Biochemist: The target is a DNA-binding protein from Cryobacterium: MSNAEHGTDNDAGGSSTSPGTNEAGSTGTGGTQTGGTEAIVPVPHAAGQSSEQRARKAEQESRLQLLRSKAAVARSEVDAMAAMRLDPETLEDLLINATPSEAARLRKSEHAISERVAEARARADAAEAEYEQAVLDEFDEAER

The starting minibinder is: SIASELIEAVFSVLSGFFRFVSEQGEILGGHAPILKKRMVRQFMNFIKPVSGDEDEEDEEKFEEIIERLLQ

Structural biologist: All structures and binding outcomes here are predictions, with no measurements behind them.

Biochemist: I'm thinking about L28M/F43Y/F46K for the binder. Worth it?

Structural biologist: Probably not; binding is predicted to fall. Originally, binder Leu28 rests against target Leu106 and Ser109, while binder Phe43 and Phe46 cover the area around target Ala80. The mutant cannot be placed reliably. Added polarity may spoil that packing, but no mutation is isolated.

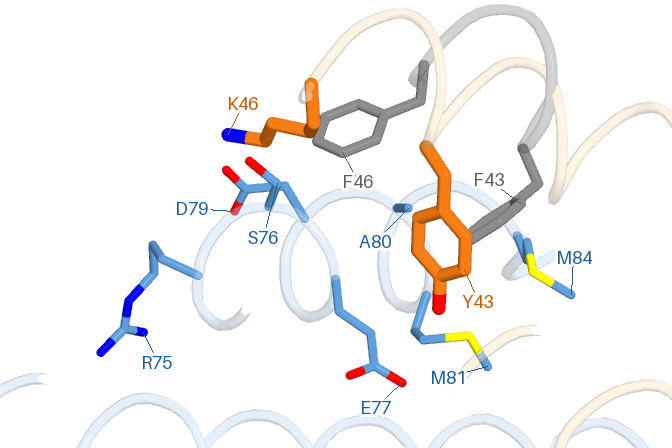
F46K/F43Y overlaid on the earlier pose near target Ser76, Asp79 and Ala80, with old side chains gray, new ones orange and target residues blue. Throughout, dashed lines are the polar contacts of just the one model drawn; the text counts only contacts that most of the models share.

Biochemist: Should I prioritize F20L/Q24F?

Structural biologist: No, predicted binding falls. Binder Phe20 nestles among target Met81, Met84, Ala112, Ile113 and Arg116, and binder Gln24 hydrogen-bonds to target Ser109. Leucine fills less space and phenylalanine cannot make that bond, perhaps explaining why no convincing complex emerges.

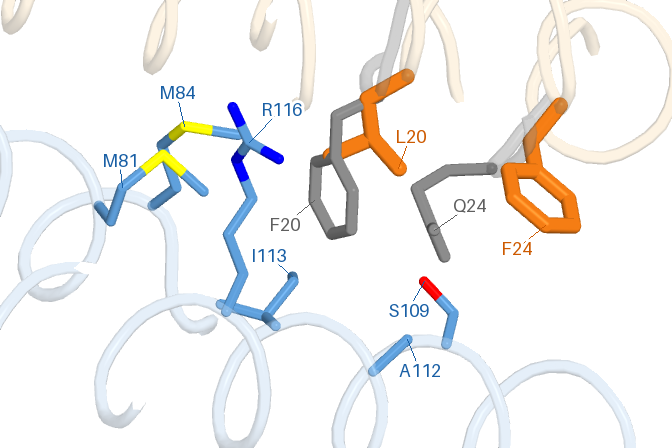
F20L/Q24F overlaid on the earlier pose near target Met81, Ser109 and Ile113.

Biochemist: Will the target be bound less tightly after F20Y/E63D/L69V?

Structural biologist: Yes, less tightly, by prediction, and the docking is uncertain. Binder Glu63 and Leu69, in helix 3, have no stable target contacts, so I suspect tyrosine's hydroxyl suits Phe20's largely nonpolar site poorly.

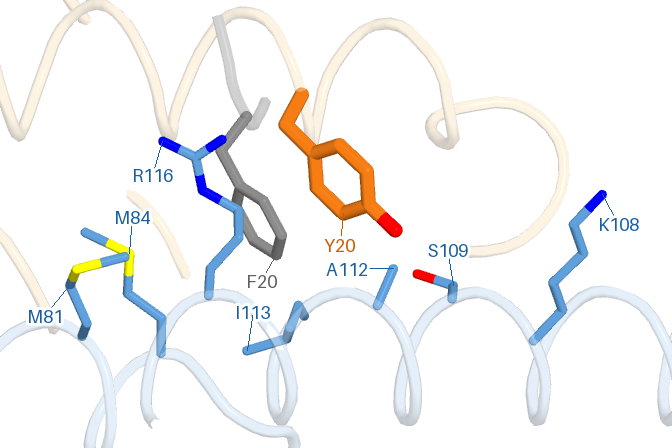
F20Y among target Met81, Met84, Ala112 and Ile113.

Biochemist: Label I2D as gain, loss or neutral.

Structural biologist: A predicted gain, making it the incumbent, our best design so far. Binder Ile2, at the start of helix 1, leans on target Ser62 and Leu66. Aspartate keeps the leucine contact and hydrogen-bonds to the serine, which plausibly helps. The binder also shifts, rearranging helix 2's contacts.

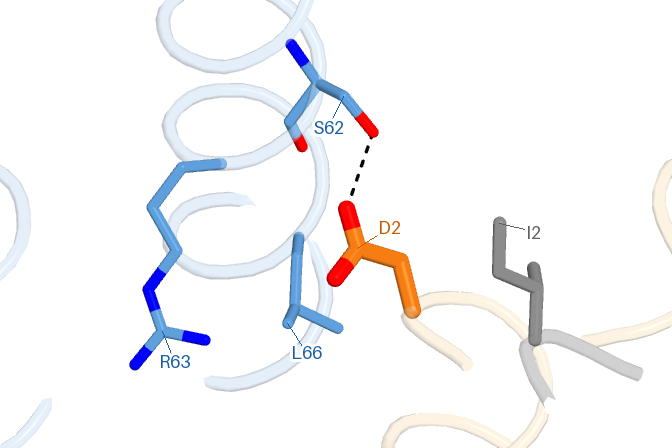
I2D near target Ser62, Arg63 and Leu66, with the old binder overlaid on the new pose.

Biochemist: What's the effect of E5R/A9S/F43Y?

Structural biologist: Negative, strongly so in the prediction, with no dependable binding arrangement. Binder Glu5 forms a salt bridge with target Lys70, which arginine could repel. Binder Ala9 grazes target Val73, and binder Phe43 lies against target Val73, Ser76 and Glu77; new hydroxyls there may also hurt.

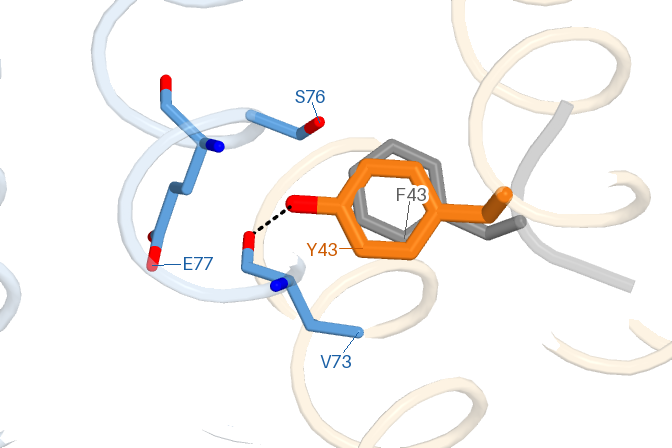
F43Y beside target Val73, Ser76 and Glu77.

Biochemist: Is A9P/V13E/M39E worth making?

Structural biologist: Probably not; predicted binding falls sharply, and placement becomes unreliable. Proline may disrupt binder helix 1. Binder Val13 and Met39 touch target Glu77 and Ala80 respectively, so the new glutamates would face a like charge and a nonpolar surface.

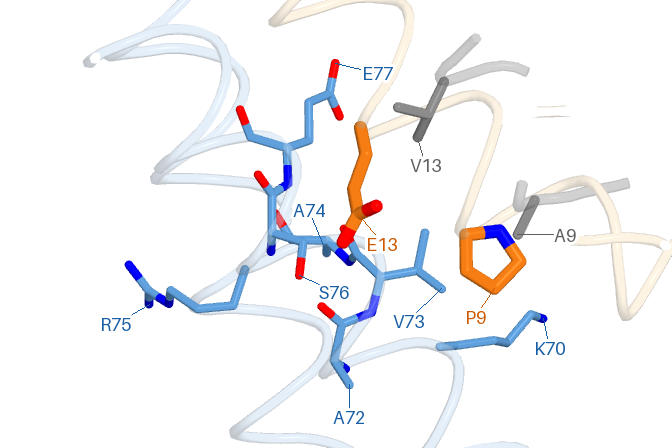
V13E/A9P overlaid on the earlier pose near target Val73 and Glu77.

Biochemist: Does A32F/D53E deserve priority?

Structural biologist: Yes, predicted binding rises, and both mutations carry forward. Binder Ala32, in a loop, has no lasting partner, whereas phenylalanine reaches target Leu94, Glu102 and Leu106. Position 53 stays unengaged, so the ring probably supplies the gain by covering those leucines. The binder also repositions, gaining backbone hydrogen bonds from its Gly16 and Ile27 to target Arg116 and Arg105.

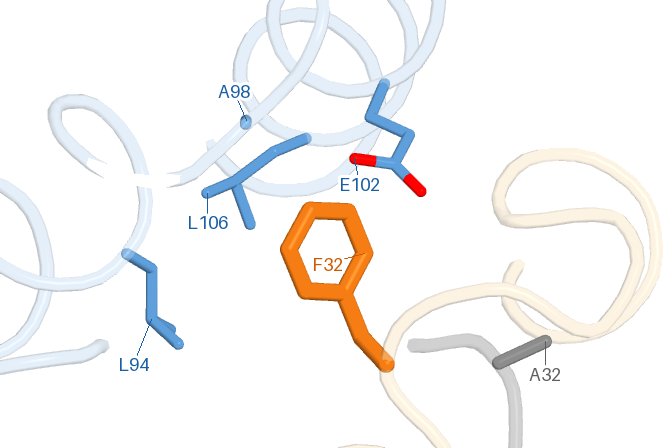
A32F near target Leu94, Glu102 and Leu106, with the old binder overlaid on the new pose.

Biochemist: Will R38M/M39I loosen binding?

Structural biologist: Yes, it is expected to be much weaker. In helix 2, binder Arg38 hydrogen-bonds to the backbone of target Ala83 and Arg85 and lies against Leu86. Methionine cannot donate those bonds and only brushes Ala83. Binder Ile39 retains the contact with target Met84, but either mutation could be costly.

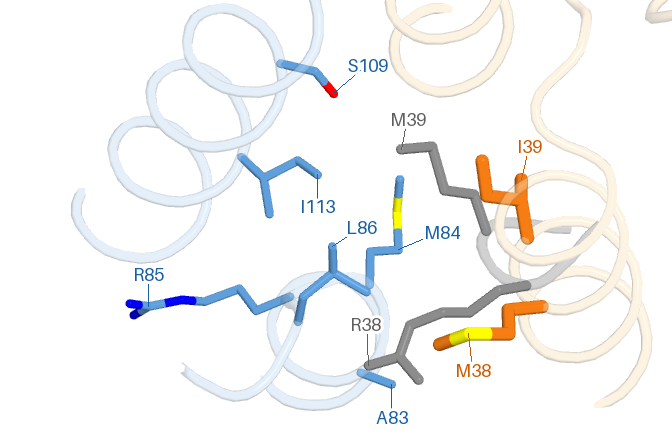
R38M/M39I beside target Ala83, Met84, Arg85 and Leu86.

Biochemist: Gain, loss or neutral for E26A/F32L/R38W?

Structural biologist: A large predicted loss, without a trustworthy complex. Binder Glu26 only skims target Arg105, so the likelier causes are shrinking binder Phe32 and replacing the backbone-binding Arg38 with a bulky ring.

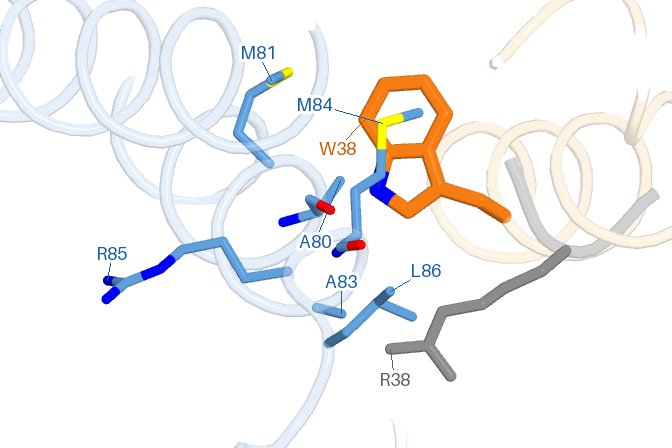
R38W overlaid on the earlier pose near target Ala83, Arg85 and Leu86.

Biochemist: What's the effect of R38P?

Structural biologist: Negative, and the computed drop is large. Proline gives up the arginine's target contacts, while binder Phe32 and Leu35 both leave target Leu94. This isolates position 38, although proline may harm helix 2 as well as remove hydrogen bonds.

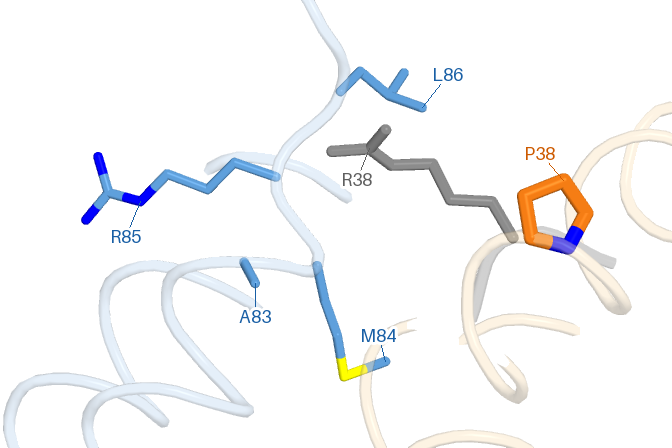
R38P beside target Ala83, Arg85 and Leu86.

Biochemist: I'm considering L35I. Worth it?

Structural biologist: Not for binding; little change is expected, and the incumbent stays. Either side chain on binder helix 2 meets target Leu86 and Leu94, suggesting this greasy patch accepts both shapes.

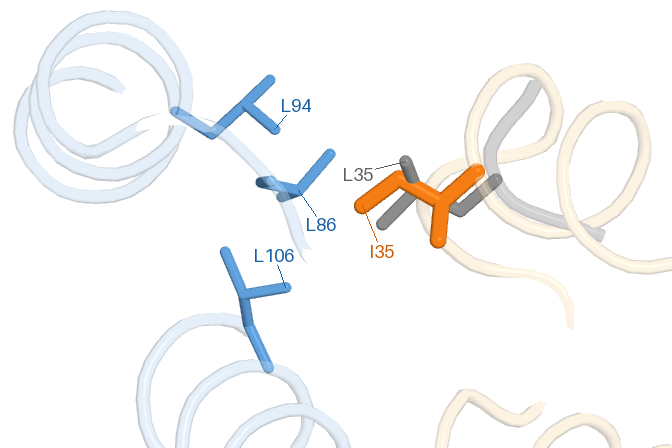
L35I beside target Leu86, Leu94 and Leu106.

Biochemist: Should I prioritize M39V?

Structural biologist: No, predicted binding falls steeply. Valine touches target Met84 as methionine does, so that contact doesn't explain it. Elsewhere, binder Ile27 and His31 lose hydrogen bonds to target Arg105 and Glu102, as they do in the mutant containing M39I. Branching near the backbone may alter how the binder sits.

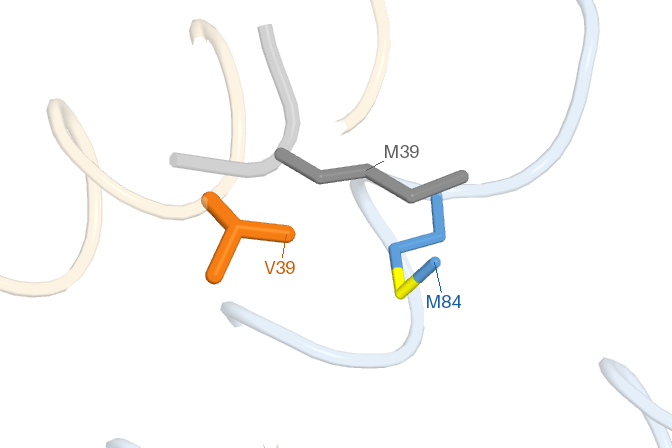
M39V beside target Met84, with the old binder overlaid on the new pose.

Biochemist: Will the target be held less tightly after F32Y/R38K/F46V?

Structural biologist: Yes, far less tightly in the prediction. Binder Tyr32 and Lys38 both disengage, despite resembling their predecessors. The binder shifts, and its position 46 moves from target Ser76, Glu77 and Ala80 to Ser69, Ala72 and Val73. Similar chemistry apparently cannot guarantee fit, though the mutations' effects are entangled.

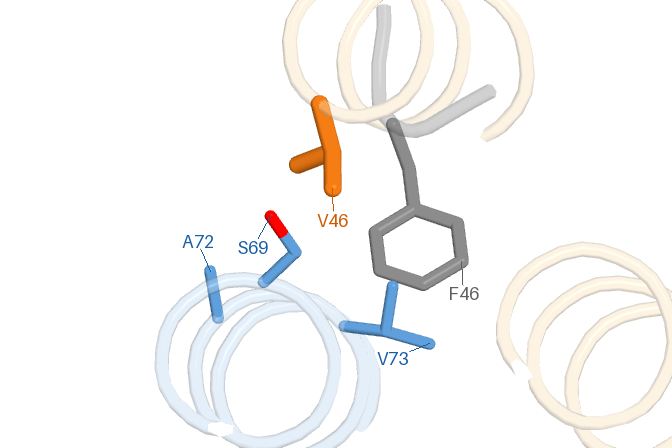
F46V near target Ser69, Ala72 and Val73, with the old binder overlaid on the new pose.

Biochemist: How would you label E5Q: gain, loss or neutral?

Structural biologist: Neutral, as modelled, so the incumbent stands. Binder Glu5 forms salt bridges with target Arg63 and Lys70; glutamine loses them but still rests on target Leu66. Those charge pairs seem to add little, perhaps because water competes for them.

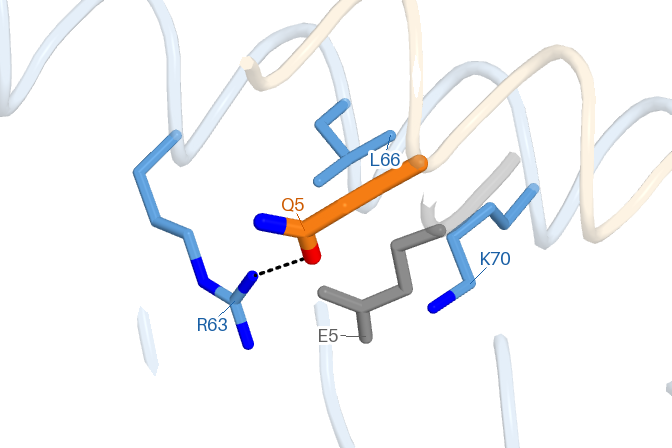
E5Q beside target Arg63, Leu66 and Lys70.

Biochemist: And V13R/V50A/G52S?

Structural biologist: Positive, by prediction; this becomes the incumbent. Binder Val13 touches target Val73 and Glu77, whereas arginine forms a salt bridge with Glu77 and lies against target Arg123. That pairing may outweigh repulsion from target Arg116 and Arg123. Binder loop positions 50 and 52 make no consistent contact before or after, so Arg13 is the likely, though unproven, contributor.

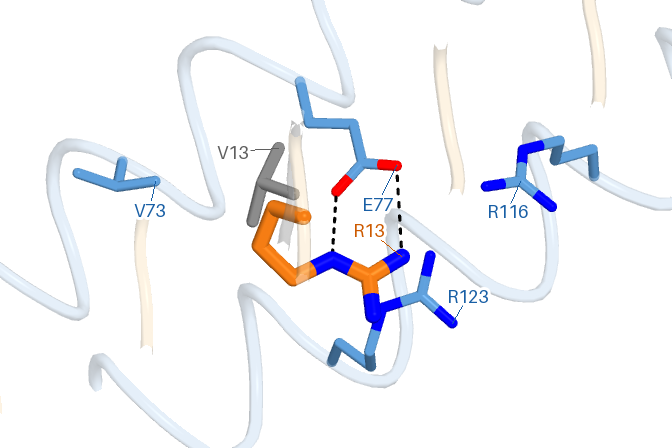
V13R among target Val73, Glu77, Arg116 and Arg123.

Biochemist: Would F17V/G30S/R38M be worth it?

Structural biologist: Probably not; a large fall is predicted, with no credible docking. Binder Phe17 spans target Glu77, Ala80, Met81 and Met84, a surface valine is probably too small to cover. Binder Gly30 has no regular partner, but removing Arg38's hydrogen bonds could share the blame.

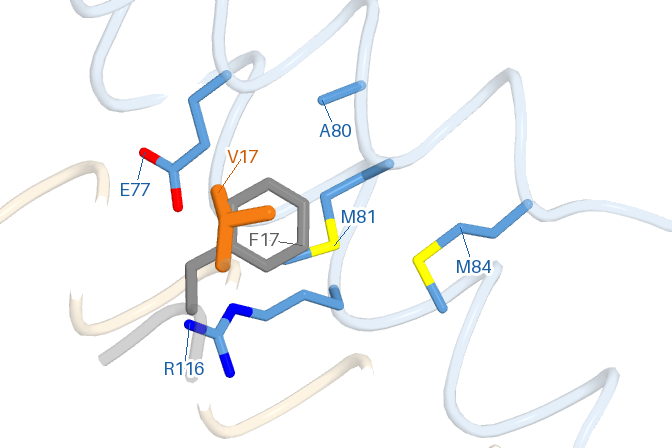
F17V beside target Glu77, Ala80, Met81 and Met84.

Biochemist: Which design is best overall?

Structural biologist: The one carrying I2D/V13R/A32F/V50A/G52S/D53E, predicted to bind far better than the start, with a confidently modelled interface: SDASELIEAVFSRLSGFFRFVSEQGEILGGHFPILKKRMVRQFMNFIKPASSEEDEEDEEKFEEIIERLLQ

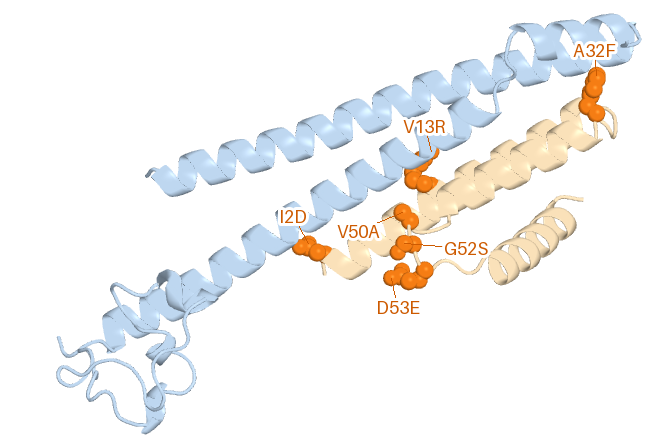
The final complex, with the target pale blue, the binder pale orange and mutated side chains as orange spheres.

Biochemist: What does this target want from a binder?

Structural biologist: The predictions favor nonpolar packing supported by well-placed polar groups. Binder Phe17 and Phe20 cover target Met81 and Met84, while binder Phe32 and a leucine or isoleucine at 35 cover the patch around target Leu94. Keep binder Arg38 for the target backbone at Ala83 and Arg85, and flexible methionine at 39.

They also favor binder Asp2 beside target Ser62 and, less certainly, binder Arg13 opposite target Glu77 and binder Gln24 at target Ser109. Binder position 5 accepts glutamate or glutamine. Avoid proline at 38 and valine at 39. Shrinking the binder's interface phenylalanines or making them more polar also looks unfavorable, though that evidence comes only from combined mutations.